The target is the toxin CcdB from Pantoea.

Target sequence: MQFDVFSHKNSNPYPLLIEVQSDIIDLPGRRVMVPLVHHESFSEKVSNDLCPEIRINNETYRAVIYAIGTVPERFLTEVVGDVSHHGNEIKDALYRMIWGF

Starting minibinder: SMDRLYELLARFDEQFDRTEARIEAGDREGARRELEKLKAIWREVLAELLKYPPSNLDPDFSEEEIEEIDRLREEKIFAFLDIISAVMQLN

Here is the predicted structure of the unmutated complex.
């Protein structure tokens, strides 16, 4: 479901992934994902406008919008959260990346 | 294979240079026209990049491919945003 957060046991440096694909889009066997990194592991040089801060269970992550990619569905095994309350920030960052404003 | 991506990036780089030339000439209208062409190529680049997973998530891709893709993602998004800013700041 859009804005579900998945864990991935081999995802280093990306411990978590956000599903950003709309629930009405059918992409067989794959899902469009944006990776999360722990905030403390991420470069301060990158703007929050492009890589927004995401809070999950009292931890702060950065959504690495420009690392957006498709992941085989079989690697998405455990939903560990939902970040729909960050939905507008994620959409704005995606719009900035795609359309340049 | 990354052939399609490199074809699109060559088109992007060529159009990027054309847009920069209009900026250096102080040609506000020309820079905006060339920027619109660059934006269209950028969306093709993004669509192609979307086929590649975030790091180490798909064994169908080598580590070398994923490292190169990660480098290109970062380099090109910042170049794109920087040139947009430069065009919008022309008098």

All structures and binding effects here are computed predictions rather than measurements.

## Step 1: Position 77

We begin in the binder's third helix, changing Ile77 to Leu, and the result is a large predicted loss. Isoleucine rests against the target's Leu50, Tyr66 and Met97, while the leucine variant cannot be placed reliably on the target. The two side chains differ only in branching, which suggests that shape matters at this hydrophobic patch. The starting design remains our baseline.

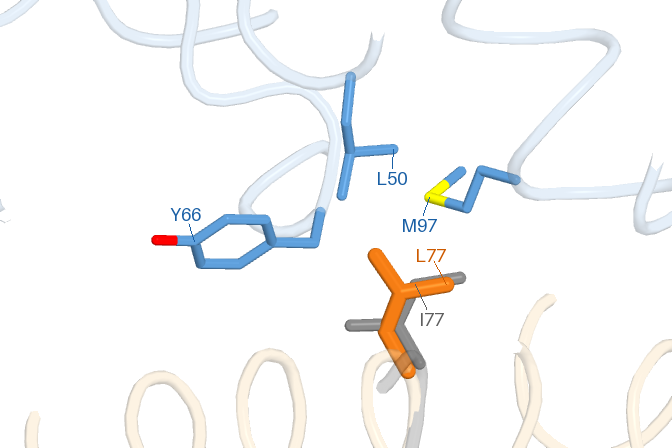
Binder Ile77 to Leu, with the old side chain in gray, the new one in orange, and target Leu50, Tyr66 and Met97 in blue. The close-ups each come from a single predicted structure, whose polar contacts are dashed; the description keeps to bonds found in a majority of the models.

## Step 2: Positions 55 and 57

In the loop between the binder's second and third helices, we change Ser55 to Thr and Leu57 to Gly. Computed binding goes down. Threonine keeps serine's contact with target Tyr14, but glycine trades leucine's packing against target His8, Ser11, Leu17 and Val71 for a backbone hydrogen bond to Asn10. That lost packing is the likelier cause, though neither change is tested alone.

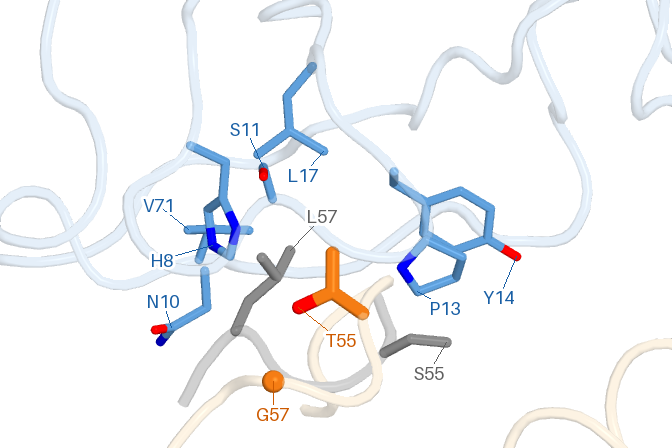
Binder Leu57 to Gly and Ser55 to Thr, near target His8, Asn10, Tyr14, Leu17 and Val71.

## Step 3: Positions 59 and 84

Pairing Pro59 to Asp in the loop with Ile84 to Tyr in the third helix is strongly disfavored by the calculation. In the baseline, proline meets target Phe75 and isoleucine meets target Gly100. The variant has no dependable bound arrangement. Tyrosine may be too bulky here, but we cannot separate its effect from the aspartate's.

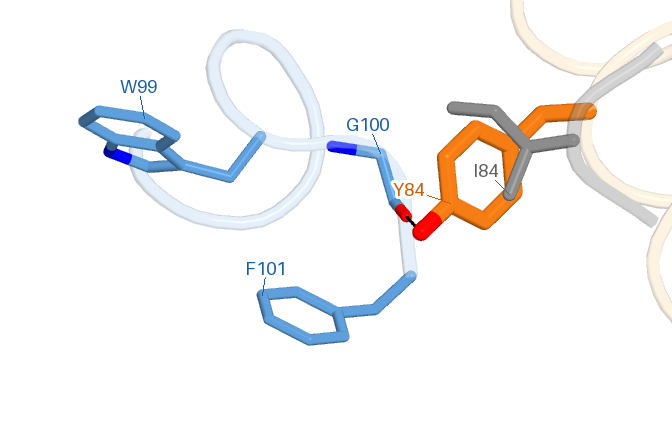
Binder Ile84 to Tyr, beside target Trp99, Gly100 and Phe101.

## Step 4: Positions 53 and 77

Next come Pro53 to Thr in the loop and Ile77 to Met, and the design ranks far worse. Pro53 only grazes target Thr70, whereas Ile77 occupies the hydrophobic patch we met earlier. The binder's placement becomes uncertain. This fits a preference for isoleucine's shape, although losing proline's rigidity could also contribute.

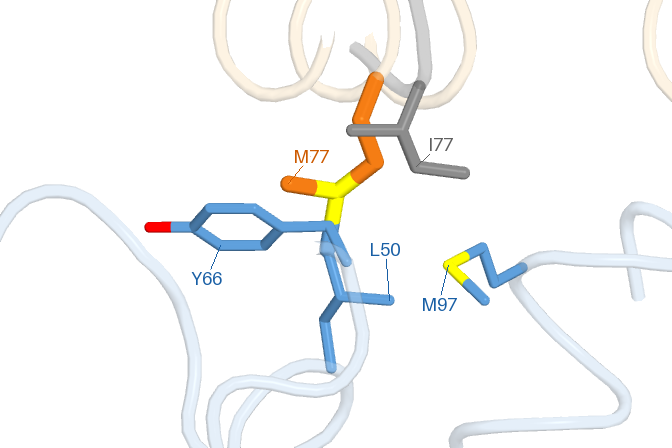
Binder Ile77 to Met, with target Leu50, Tyr66 and Met97.

## Step 5: Position 52

When the loop's Tyr52 changes to Pro, the modelled interaction gets much weaker. Tyrosine makes only glancing contact with target Ile68, Gly69 and Thr70, yet no convincing complex emerges after the swap. The backbone may be the issue, since proline restricts its angles and removes a hydrogen bond donor.

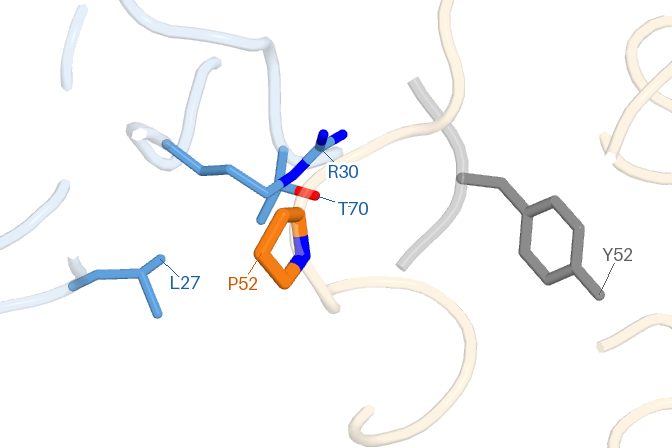
Binder Tyr52 to Pro, laid onto the baseline's pose near target Leu27, Arg30 and Thr70.

## Step 6: Positions 50 and 73

Changing the binder's Leu50 to Asn in the second helix and Arg73 to Ala in the third brings a large predicted loss. Binder Leu50 lies against target Ile68 and Gly69, with its backbone hydrogen bonded to Thr70. Binder Arg73 leans on target Tyr66 and Ala67 and hydrogen bonds to the backbone of Ile68. The variant finds no reliable fit, plausibly because this stretch of target loses two partners at once.

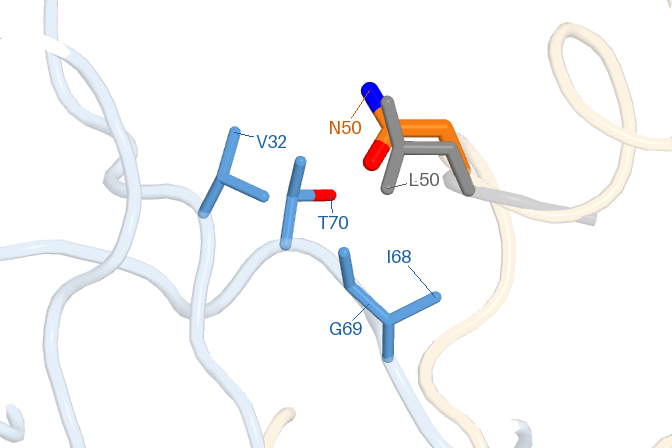
Binder Leu50 to Asn, overlaid on the baseline's pose with target Val32, Ile68, Gly69 and Thr70.

## Step 7: Position 50

Now we change binder Leu50 to Phe alone, and computed binding drops sharply. Phenylalanine keeps the contact with target Ile68 and the backbone hydrogen bonds to Thr70, but no longer sits against Gly69. Hydrophobicity is apparently not enough, and a broad, flat ring may fit this surface less well than leucine does.

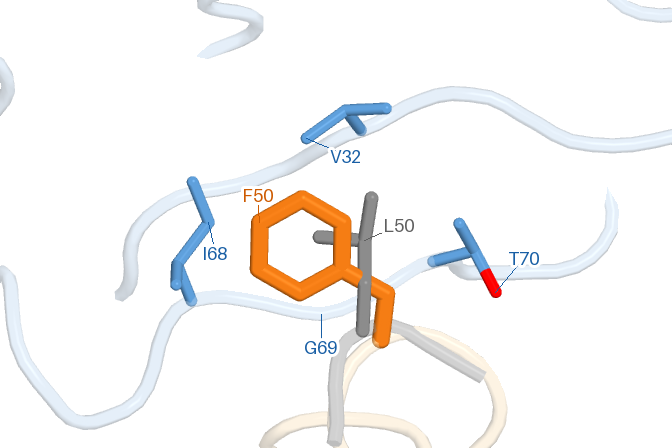
Binder Leu50 to Phe, beside target Val32, Ile68, Gly69 and Thr70.

## Step 8: Positions 42 and 49

With Trp42 to Arg and Leu49 to Ile, both in the second helix, the design ranks far worse. Tryptophan donates a hydrogen bond to the backbone of target Met97, while Leu49 just brushes target Ile68. How the variant would sit is unclear. Replacing a large aromatic group with a charge is the natural suspect, but the pairing leaves that open.

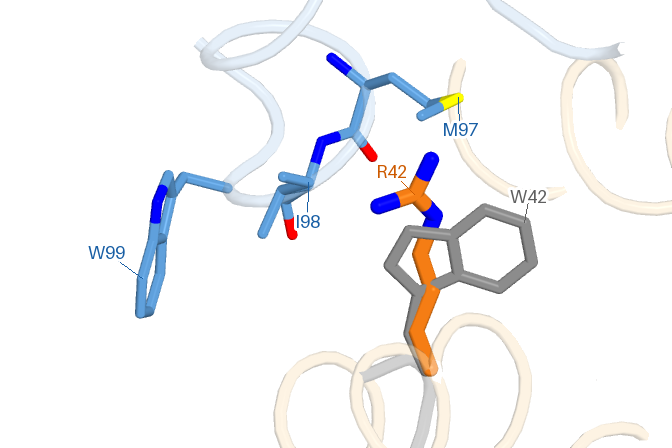
Binder Trp42 to Arg, superimposed on the baseline's pose near target Met97, Ile98 and Trp99.

## Step 9: Positions 54 and 55

Back in the loop, Pro54 to Met with Ser55 to Val makes the modelled interaction much weaker. Proline nestles among target Tyr14, Pro35, Gly69 and Val71, and serine also touches Tyr14. The variant yields no trustworthy complex. A compact proline may both fill this site and brace the loop, which flexible methionine would struggle to do.

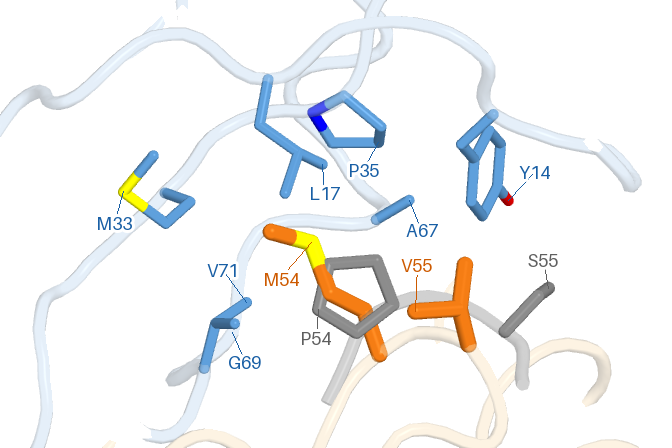
Binder Pro54 to Met and Ser55 to Val, near target Tyr14, Pro35, Gly69 and Val71.

## Step 10: Positions 55 and 59

In the same loop, Ser55 to Gly with Pro59 to Glu gives a predicted gain. Glycine gives up serine's packing on target Tyr14 and only skims that residue and Asn12. Glutamate keeps proline's contact with target Phe75 and adds a salt bridge to Arg74, while binder Leu57 picks up target Asn12 and Phe75. The charge pairing, a freer loop or both could be responsible. We carry both changes into the new baseline.

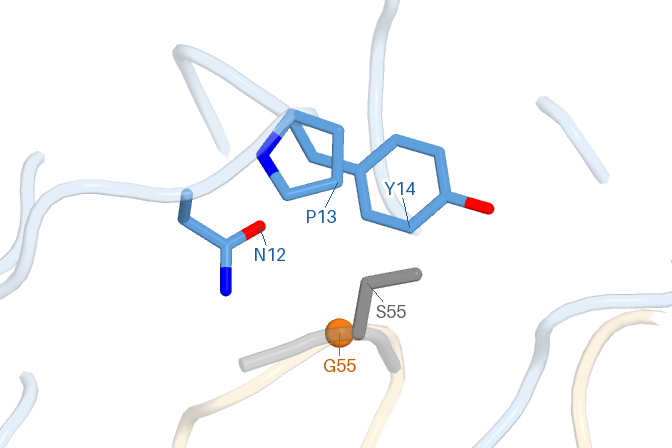
Binder Ser55 to Gly, beside target Asn12, Pro13 and Tyr14.

## Step 11: Positions 49 and 84

We combine Leu49 to Phe in the second helix with Ile84 to Val in the third, and computed binding goes up. Position 49 still only brushes target Ile68, and the smaller valine still meets target Gly100. Elsewhere, binder Phe78 gains packing against target Leu50 and binder Leu81 against target Gly100, while binder Lys51 loses a backbone hydrogen bond to target Thr70. The helices may be settling differently, though neither change can take sole credit. Both join the baseline.

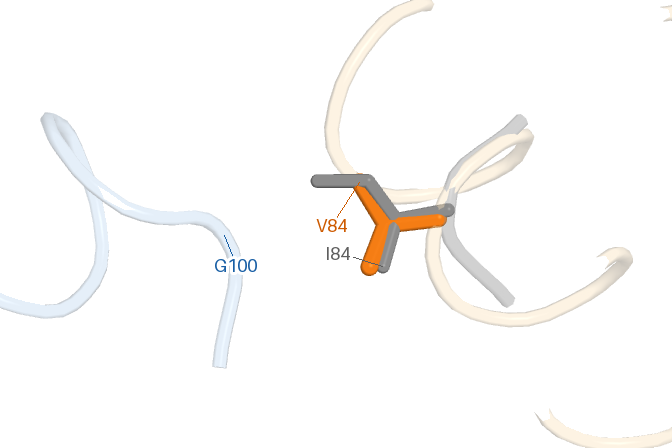
Binder Ile84 to Val, next to target Gly100.

## Step 12: Position 70

Asp70 to Glu, in the third helix, is disfavored by the calculation. The charge is the same, and either side chain scarcely reaches target Tyr14. However, binder Ile77 loses its contact with target Leu50, so the longer side chain may disturb packing indirectly.

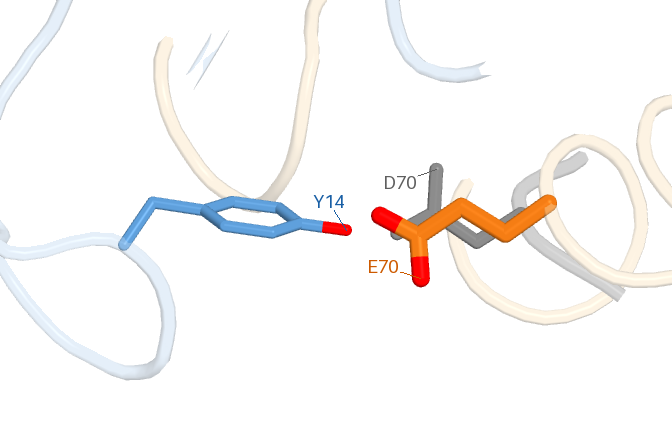
Binder Asp70 to Glu, near target Tyr14.

## Step 13: Position 42

Changing Trp42 to Asn on its own produces a large predicted loss. The hydrogen bond to the backbone of target Met97 disappears, leaving faint contact with Met97 and Ile98, and binder Ile77 comes away from target Leu50. Asparagine can donate hydrogen bonds too, but probably lacks the reach and bulk needed here.

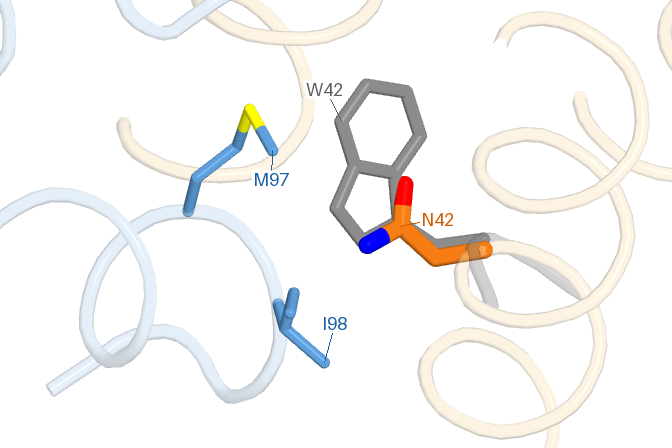
Binder Trp42 to Asn, with target Met97 and Ile98.

## Step 14: Positions 52 and 74

Tyr52 to Lys in the loop and Glu74 to Gln in the third helix together send computed binding far down. Tyrosine lightly touches target residues 68 to 70, and glutamate lies against target Tyr66. Both changes make the binder more positive, but with no reliable placement for the variant, the contacts cannot tell us the cause.

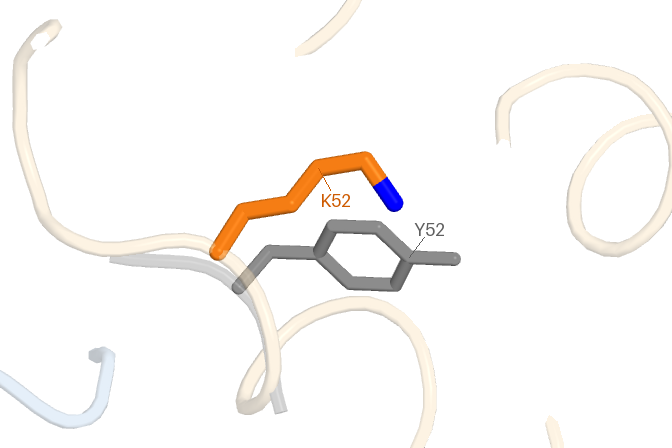
Binder Tyr52 to Lys, with no target residue close enough to draw.

## Step 15: Position 88

Near the end of the third helix we change Met88 to Arg, and the design ranks better. Methionine has no consistent target contact, and arginine just reaches target Gly100. Binder Tyr52 also gains a hydrogen bond between its backbone and that of target Thr70. A positive charge might suit the target's nearby C-terminus, but such light contact does not establish the reason. Arg88 enters the baseline.

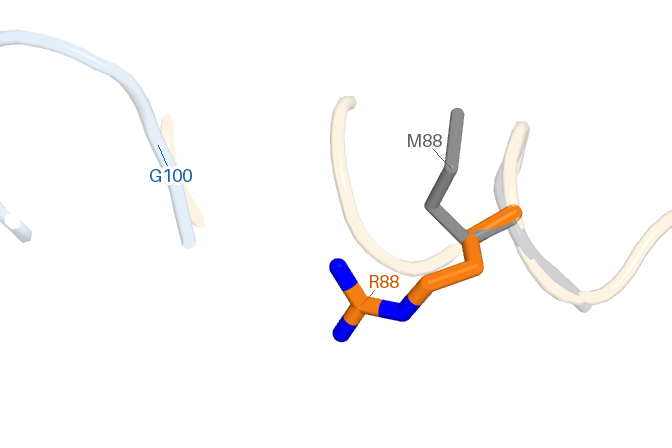
Binder Met88 to Arg, near target Gly100.

## Step 16: Positions 56 and 59

Two loop changes, Asn56 to Pro and the reversal Glu59 to Pro, leave computed binding essentially unchanged. Position 56 shifts its light contacts from target Asn10 and Phe75 to Asn12 and Pro13. Position 59 keeps target Phe75 but loses the salt bridge to Arg74. Binder Tyr52 also loses its bond to target Thr70, and binder Leu57 its packing on target Val71 and Phe75. These losses do not explain a tie, though loop stiffening might compensate. We keep the baseline.

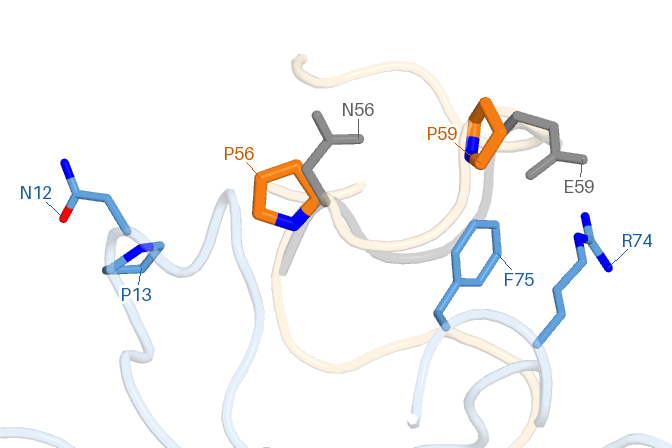
Binder Asn56 to Pro and Glu59 to Pro, with target Asn12, Pro13, Arg74 and Phe75.

## Step 17: Position 56

With Asn56 to Gly alone, the modelled interaction gets much weaker. Both residues skim target Asn10 and Phe75, and glycine also grazes Pro13, but the backbone bond from binder Tyr52 to target Thr70 is lost. Extra flexibility here may unsettle the loop.

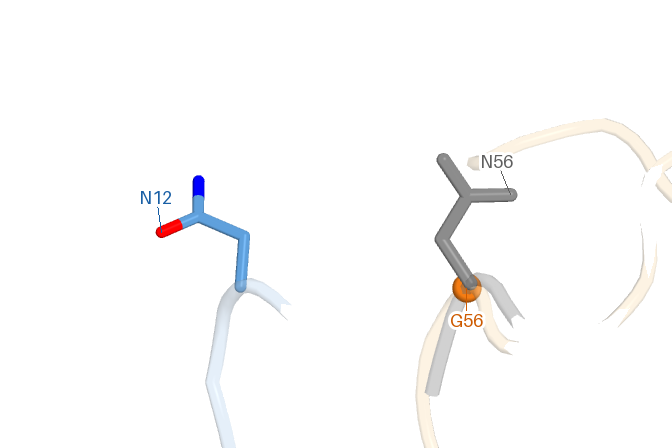
Binder Asn56 to Gly, beside target Asn12.

## Step 18: Position 54

Pro54 to Leu, again in the loop, is heavily disfavored by the calculation. The baseline's proline fits among target Tyr14, Pro35, Ala67, Gly69 and Val71, whereas the leucine variant has no well-defined position on the target. This single change supports our earlier inference that the site suits a small, rigid ring.

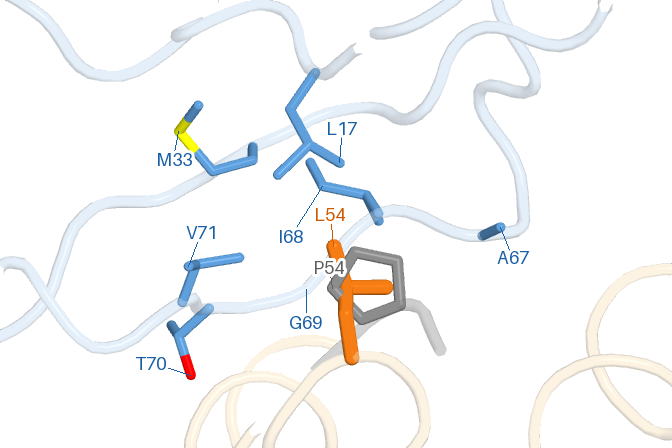
Binder Pro54 to Leu, near target Leu17, Met33, Ala67, Gly69 and Val71.

## Step 19: Positions 6 and 56

We pair Tyr6 to Arg in the first helix with Asn56 to Pro, and the design ranks worse. Neither residue at position 6 makes lasting contact with the target. Proline replaces asparagine's light contacts with packing on target Pro13, while binder Glu59 loses its packing on target Phe75. Either a shifted loop or an effect of Arg6 within the binder could account for the predicted loss, and the baseline stands.

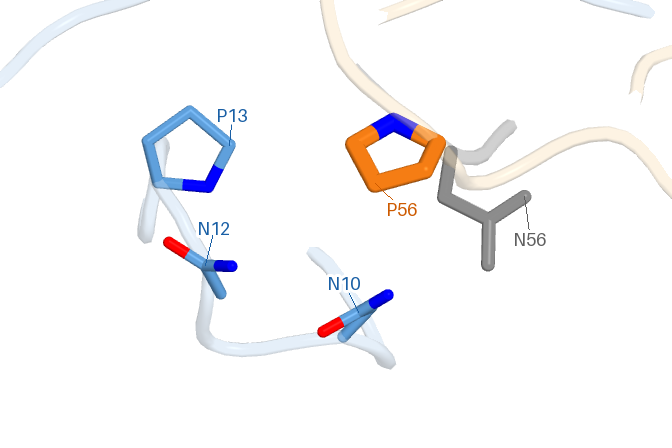
Binder Asn56 to Pro, with target Asn10, Asn12 and Pro13.

## What this target wants

The best design overall comes from step 15 and ranks far better than the start. It carries Leu49 to Phe, Ser55 to Gly, Pro59 to Glu, Ile84 to Val and Met88 to Arg.

Final sequence: SMDRLYELLARFDEQFDRTEARIEAGDREGARRELEKLKAIWREVLAEFLKYPPGNLDEDFSEEEIEEIDRLREEKIFAFLDIVSAVRQLN

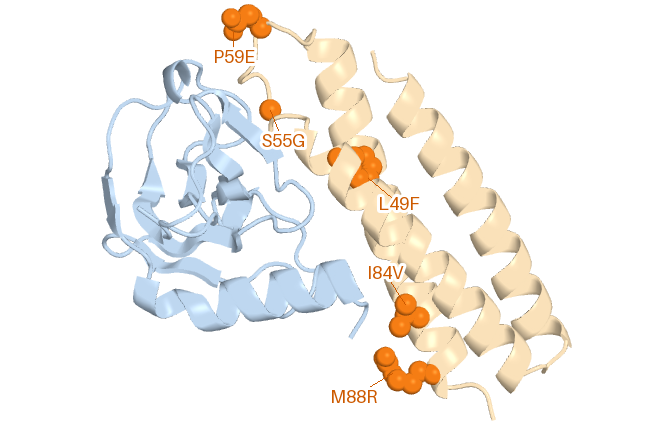
The final complex, with the target in pale blue, the binder in pale orange and the changed side chains as orange spheres.

The predictions favor closely fitted hydrophobic side chains on the binder's helices: isoleucine at 77 against target Leu50, Tyr66 and Met97, leucine at 50 against target Ile68 and Gly69, and tryptophan at 42 reaching the backbone of target Met97. Around them, binder Arg73, Glu74 and Phe78 meet target Tyr66, while binder Arg43, Leu46, Phe80, Leu81 and Val84 cover target residues 97 to 100, though none of these is tested alone. At the edges, arginine is favored at 88, as is the pairing of Phe49 with Val84.

In the binder's loop, the predictions favor proline at 54, probably leucine at 57, and a backbone that can hydrogen bond to target Thr70. The acidic Asp58 and Glu59 pair with target Arg30 and Arg74, although Glu59 is favored only in combination with Gly55, and a variant without its salt bridge ties.

The clearest things to avoid are leucine at 54 or 77, phenylalanine at 50, asparagine at 42, proline at 52 and glycine at 56, with a smaller predicted cost for glutamate at 70. Overall, the calculation favors preserving the shapes of the central side chains and adjusting the residues around them.